Fitting a helical minibinder to Moorella stage V sporulation protein S

The chemical problem at this site on Moorella stage V sporulation protein S was how to cover a mixed surface. Aromatic and aliphatic side chains lay across a helix and neighbouring strands, with charged groups close by. Burying nonpolar surface pays only if the shapes fit, and taking water away from a charge is costly unless a partner replaces it.

Target sequence: MDVLKVSASTDPSKLSGAISAVVRGSGEVAVTAMGAQAVFNAVRGIAIARGRALVEGSDFDVKFMFRPLRLDGGDRERSAIKFVVKKVDAAAE

Starting 63-residue minibinder: RLSERDIRFVLRLLRRIRREARERAEREGGEAREIYRELYEEILEAAYEFVKEEDRSFIFLLA

Computed backbone of the complex, before any changes:
Amino acid sequence: MDVLKVSASTDPSKLSGAISAVVRGSGEVAVTAMGAQAVFNAVRGIAIARGRALVEGSDFDVKFMFRPLRLDGGDRERSAIKFVVKKVDAAAE
Amino acid sequence: RLSERDIRFVLRLLRRIRREARERAEREGGEAREIYRELYEEILEAAYEFVKEEDRSFIFLLA
């Protein structure tokens, strides 16, 4: 499964393009973010990509998990979140 | 600009993340508790700024 790393400086619009491209190819992508700003950027990128997928008749199933990370040489653990995004069929209404 | 549907998705996913972080902070001790509490607080601040920029009517979803 492909993994996209997100930072506090990541552009959510550009991230959404990468998410859409990977999901179109393999049906799934992982997105990792460390720190609150990166997490927020990841969520926004996922939401934008989902909006695009909905227009095309697909939706996303999004799961997440916390992964504590210890920075090399640092005294402080940082929280990391891994999102798993899978393409699913949009519900017919 | 994000649609109302997309704004709701962002806020609901952030709420799920904040809830999990809060629960972990309550269960964990020591360093881990502070890491999760800090994450919860910072995500809430980011979500609040997002609501102010997009549409204040969504503020009820920050709870």

All structures and changes in binding here were computed, not measured. Each candidate was built on the best design so far, called the parent sequence, and compared with it. Mutations always refer to the binder.

For the binder in complex with the target, Arg5Leu, Phe9Tyr and Ala21Val together were predicted to be affinity-neutral. In the binder's first helix, Leu5 kept target Leu54 covered while removing a positive charge near target Arg50. Tyr9 still lay against target Ala47 and Arg50, though no longer Ile46, and Val21 stayed on target Phe66. Another aromatic ring thus seemed acceptable at position 9. The starting design remained the parent sequence.

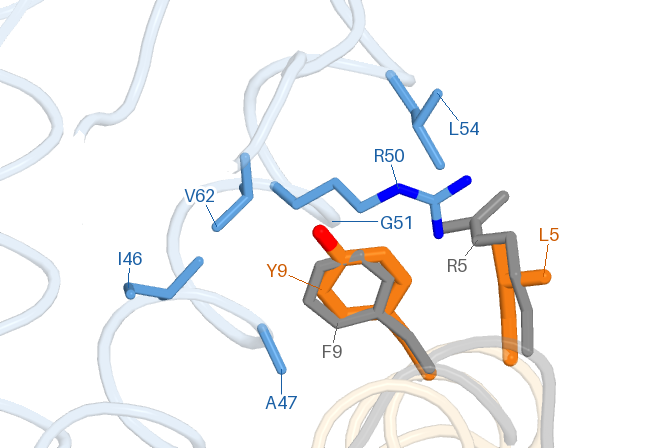
Phe9Tyr and Arg5Leu, with old side chains gray, new ones orange, and target residues including Ile46, Arg50 and Leu54 blue. Here and below, any dashes link polar atoms that lie close in one sampled model; the description keeps to bonds found in a majority of the models.

Ile17Met, Ala21Phe and Ala46Gly drew a computed call of worse. Met17 traded target Phe66 for Ile81, which Phe21 also reached, while Gly46 in the binder's second helix nearly lost touch with target Phe40. Glycine also tends to destabilize helices, so it was a plausible culprit, though not an isolated one.

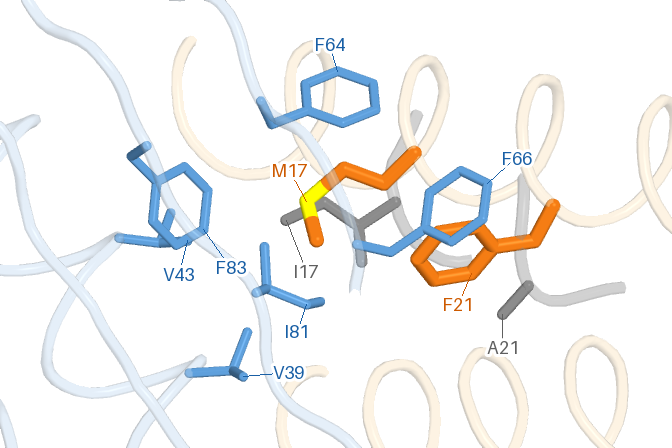
Ile17Met and Ala21Phe beside target Phe64, Phe66, Ile81 and Phe83.

The Leu13Phe, Ile17Leu and Leu39Gln candidate, modelled with the target, was seemingly a much weaker binder. Phe13 and Leu17 both reached more of the target's strands, and Gln39 hydrogen-bonded to target Ser79 but left Ala36. Binder Leu14 also came off target Phe40. Crowding at position 13 or a partly buried amide at 39 may have outweighed the added contacts.

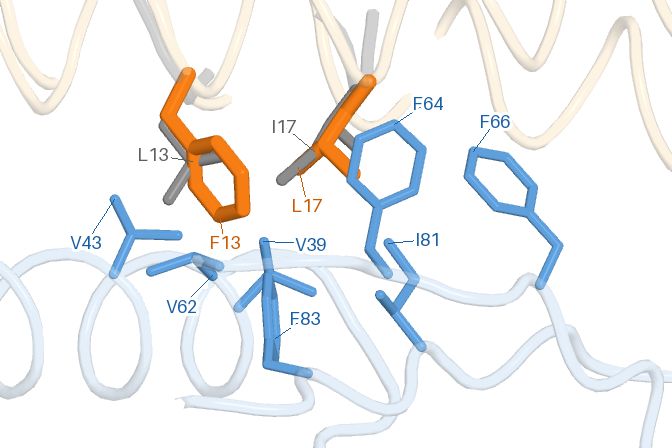
Ile17Leu and Leu13Phe among target Val43, Val62, Phe64 and Phe83.

Arg16Phe, Glu20Ile and Glu38Asp were flagged for a predicted affinity loss. Phe16 met target Phe64 and Ile20 met target Phe64 and Phe66, just as their charged predecessors had, while position 38 had no lasting contact either way. The contacts did not explain the loss.

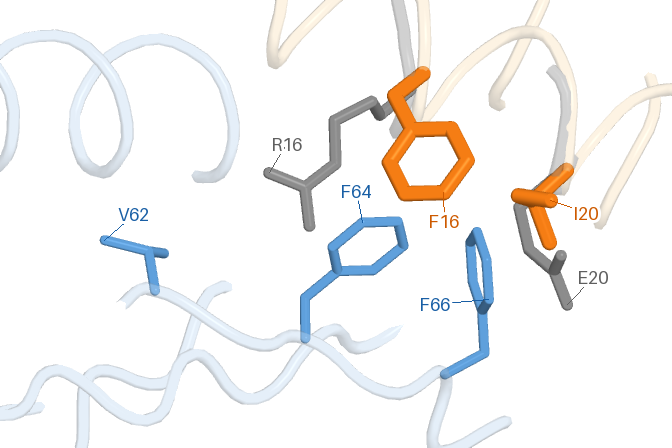
Glu20Ile and Arg16Phe with target Val62, Phe64 and Phe66.

In the complex, Arg5Tyr, Leu13Gly and Glu20Ala were predicted to reduce affinity. Tyr5 replaced a like-charge pairing with a hydrogen bond to target Arg50, and Ala20 retained the glutamate's aromatic neighbours. Gly13, however, gave up the leucine's hold on target Val43 and Phe64, probably leaving a hollow in the interface.

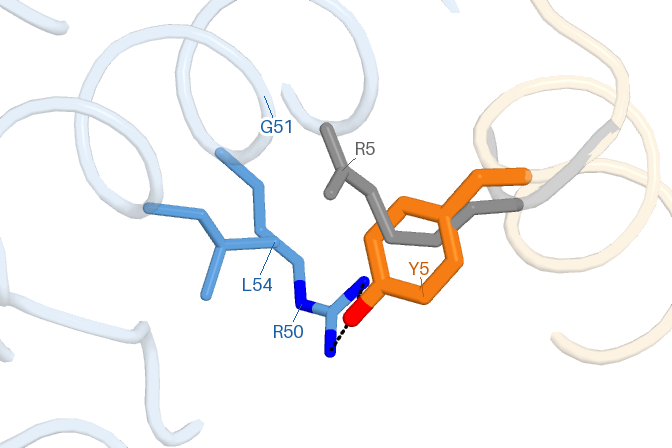
Arg5Tyr near target Arg50, Gly51 and Leu54.

For Arg5Ala, Phe9Val and Glu31Ser, the computed call was far worse. No reliable bound arrangement emerged, so there were no new contacts to interpret. Binder Phe9 had covered target Ile46, Ala47 and Arg50, and a short, branched valine was presumably unable to span that patch.

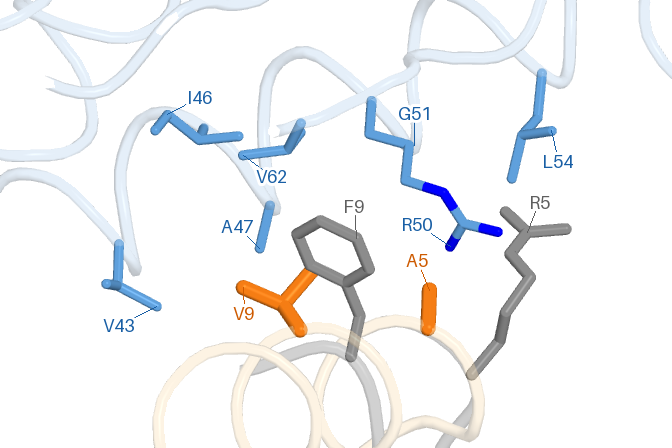
Phe9Val and Arg5Ala, laid onto the parent's pose beside target Ile46, Ala47, Arg50 and Leu54.

Modelled on the target, the Val10Tyr, Ile35Met and Glu38Asp candidate appeared to bind more weakly. Where binder Val10 had touched target Val43, the tyrosine also reached Phe40, Arg44 and Ala47. Met35 kept target Ser79 but lost Glu77, and Asp38 stayed clear. A broader footprint evidently did not guarantee a better fit.

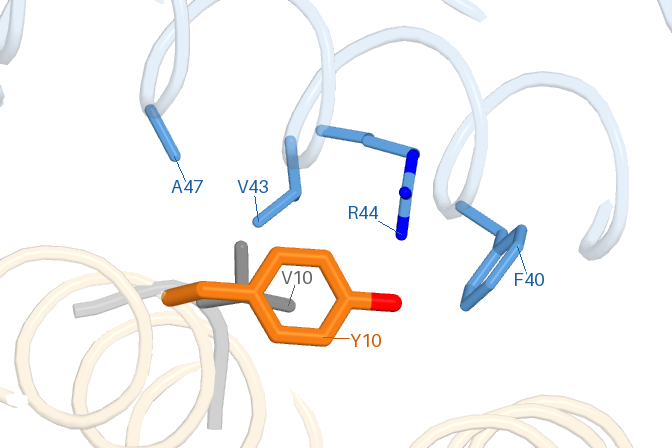
Val10Tyr against target Phe40, Val43, Arg44 and Ala47.

The flag on Asp6Ser, Phe9Gln and Ile35Thr was a large predicted affinity loss. Position 6 was marginal before and after, and Thr35 lost target Glu77. Gln9 kept target Arg50 but uncovered Ile46 and Ala47, while binder Arg5 drew away from target Leu54. Losing the ring may have loosened that end of the first helix.

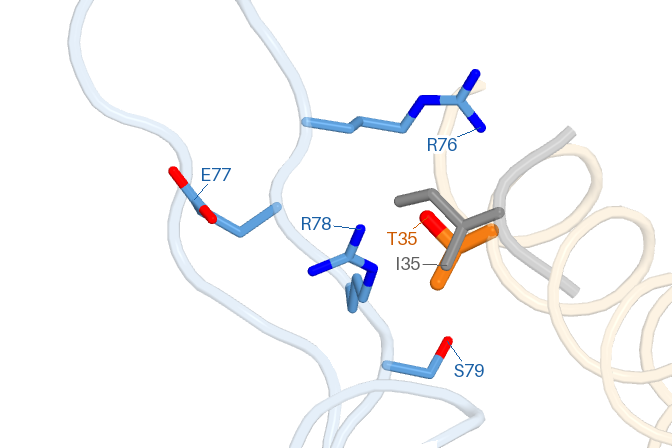
Ile35Thr beside the target loop from Arg76 to Ser79.

Asp6Leu, Leu13Asn and Arg24Trp were predicted to be strongly affinity-reducing, and the binder could not be placed with confidence. In the parent sequence, Asp6 had only grazed the target and Arg24 had rested on target Phe66. Leu13 had sat against target Val43 and Phe64, a nonpolar setting likely to suit asparagine poorly.

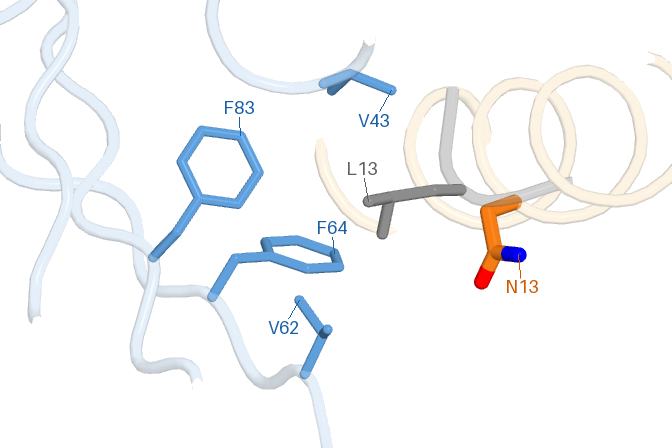
Leu13Asn, superimposed on the parent's pose with target Val43, Val62, Phe64 and Phe83.

Glu20Ala, Ile35Ala and Glu38Arg drew a computed call of better. Ala20 touched target Phe64 and Phe66 without bringing a carboxylate near the rings, which may have helped, although isoleucine and alanine here had both appeared in losing candidates. Ala35 kept target Glu77 and released Ser79, while binder Tyr36 and Ile43 picked up target Ser79 and Val39, respectively. Arg38 approached the like-charged target Arg76, hardly an obvious benefit. All three mutations were carried into the new parent sequence.

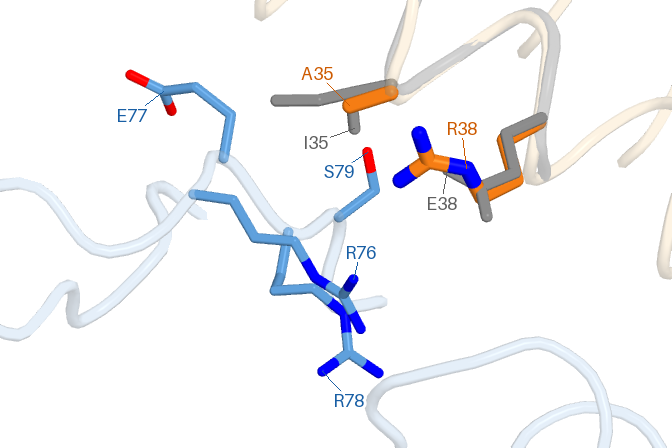
Ile35Ala and Glu38Arg alongside target Arg76, Glu77, Arg78 and Ser79.

The Arg1Lys, Phe9Asn and Arg38Asp candidate looked like a far weaker binder in the modelled complex. Neither Lys1 nor Asp38 engaged the target steadily. Asn9 hydrogen-bonded to target Arg50 but abandoned Ile46 and Ala47, suggesting, as glutamine had, that an amide was a poor substitute for the ring.

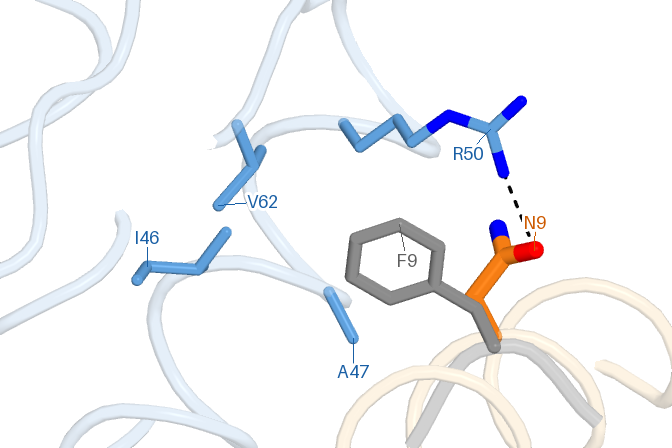
Phe9Asn facing target Ile46, Ala47 and Arg50.

Leu13Ile, Ala32Val and Phe50Tyr were flagged for a steep drop in predicted affinity. Ile13 kept target Val43 and Val62 but missed Phe64, perhaps because it branches closer to the backbone than leucine. Position 32 still only brushed target Glu77. Tyr50 stayed on target Phe40 and added Arg44, so its hydroxyl was another suspect.

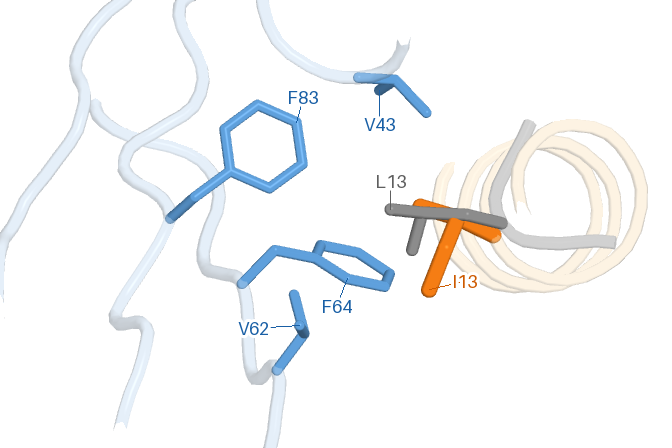
Leu13Ile with target Val43, Val62, Phe64 and Phe83.

For the binder in complex, Ala21Ser, Leu39Phe and Ala46Ile were predicted to enhance affinity. Phe39 kept the leucine's contacts with target Ala36 and Phe66 and extended to Val39, Ser79 and Ile81. Ile46 bridged target Phe40 and Ala36, Ser21 remained on target Phe66, and binder Leu13 gained target Phe83. Fuller nonpolar packing from the second helix was the likely reason, though no single mutation could be credited. This candidate became the parent sequence.

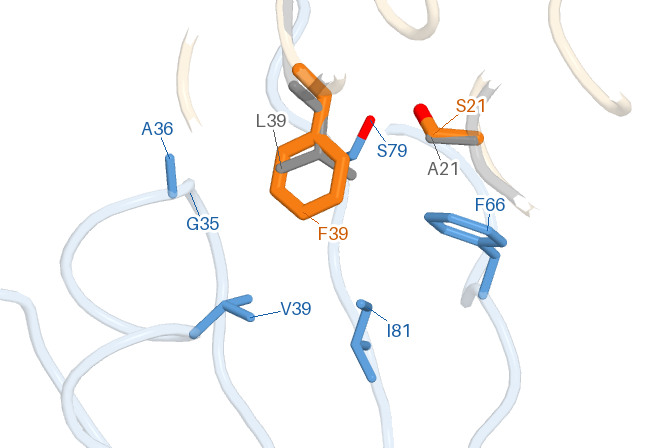
Leu39Phe and Ala21Ser near target Ala36, Val39, Phe66, Ser79 and Ile81.

For Ala32Glu, Glu45Ala and Leu61Ile, the computed call was worse. Positions 45 and 61 stayed off the interface. Glu32 skimmed target Arg70 and Glu77 instead of Leu69, and binder Arg38 lost a hydrogen bond it had by then formed to the backbone of target Glu77. The added acid may have disturbed that pairing.

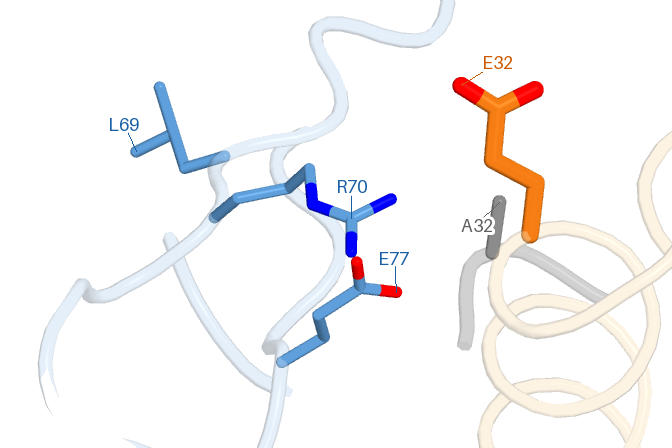
Ala32Glu next to target Leu69, Arg70 and Glu77.

The Arg16Gln, Ser21Thr and Phe50Tyr candidate, modelled with the target, seemed to bind much more weakly. Gln16 still touched target Phe64 but lacked the arginine's hydrogen bond to the backbone of target Val62. Thr21 stayed on target Phe66, Tyr50 again reached target Arg44, and binder Arg38 lost its bond to the target backbone. Either the missing hydrogen bonds or the recurring tyrosine could have mattered.

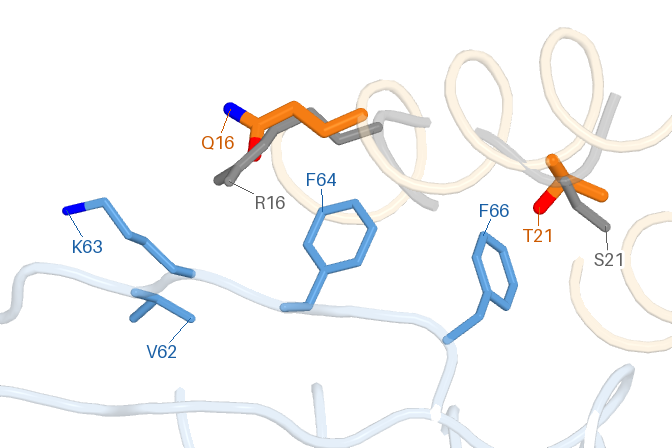
Arg16Gln and Ser21Thr along target Val62, Lys63, Phe64 and Phe66.

The flag on Arg5Ile, Phe9Ile and Ile17Leu was a large expected affinity loss, with no trustworthy placement of the binder. Ile17 had nestled against target Phe64, Ile81 and Phe83, and Arg5 against target Leu54. Either change could have contributed, but the result matched every earlier removal of the aromatic ring at position 9.

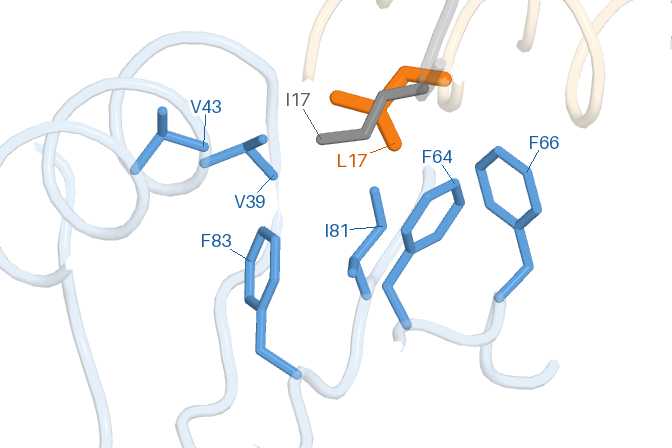
Ile17Leu, overlaid on the parent's pose among target Phe64, Phe66, Ile81 and Phe83.

Leu14Asp, Phe39Asp and Phe50Tyr were predicted to cut affinity sharply, and the bound geometry was uncertain. Binder Leu14 had covered target Phe40 and Val43, while Phe39 had lain among target Val39, Phe66 and Ile81. Aspartates there would probably have buried charge with nothing to compensate it.

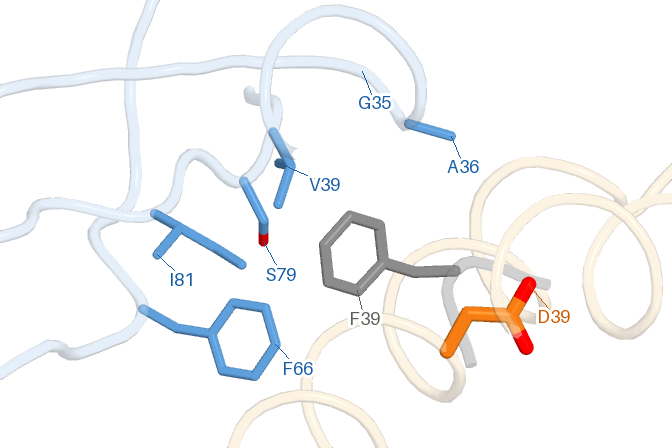
Phe39Asp, placed on the parent's pose by target Ala36, Val39, Phe66 and Ile81.

Leu13Tyr, Ala20Phe and Phe50His drew a computed call of far worse, again without a dependable complex. Tyrosine may have been too bulky and polar for the leucine's pocket, Phe20 may have crowded target Phe64 and Phe66, and histidine offered target Phe40 a more polar partner.

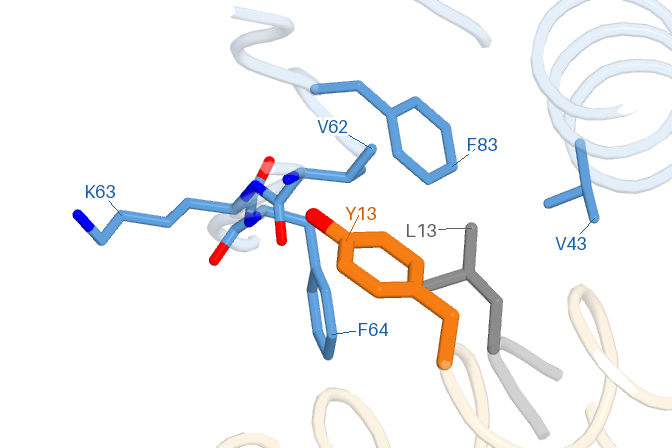
Leu13Tyr, mapped onto the parent's pose with target Val43, Val62, Phe64 and Phe83.

The best design overall carried Glu20Ala, Ala21Ser, Ile35Ala, Glu38Arg, Leu39Phe and Ala46Ile. It was predicted to be far better than the starting design, and its interface was modelled with confidence.

Final sequence: RLSERDIRFVLRLLRRIRRASRERAEREGGEAREAYRRFYEEILEIAYEFVKEEDRSFIFLLA

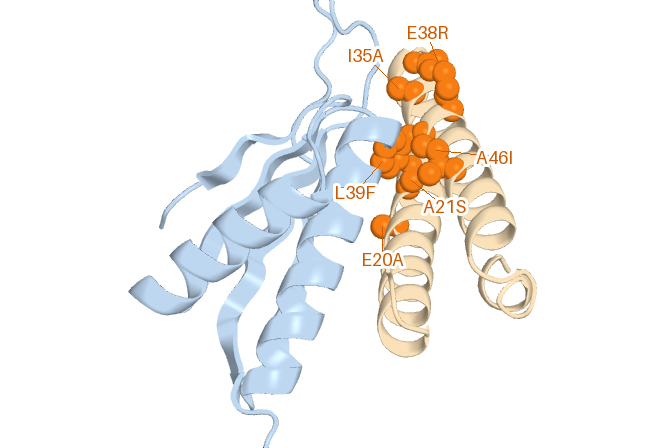
The final complex, with the target pale blue, the binder pale orange and side chains that differ from the start as orange spheres.

Because mutations came in groups, the preferences at individual positions remained inferences. On the binder's first helix, the predictions favored an aromatic ring at 9 over target Ala47 and Arg50, and leucine at 13 among target Val43, Val62, Phe64 and Phe83. Aliphatic Val10, Leu14 and Ile17 completed that face, with small residues at 20 and 21 and Arg16 reaching the backbone of target Val62. On the second helix, they favored phenylalanine at 39 between the target's helix and strands, Ile43 against target Ala36 and Val39, and Ile46 and Phe50 around target Phe40. Binder Ala35 and Arg38 met the target's loop, where the arginine finally formed a salt bridge with Glu77.

The predictions disfavored candidates that removed the ring at binder position 9, replaced Leu13 even with its isomer, put glycine in the contact face, placed acids or amides in the nonpolar core, or gave position 50 a more polar ring. Overall, they favored closely fitted nonpolar side chains in the middle of the site, with hydrogen bonds and charge pairs at its rim.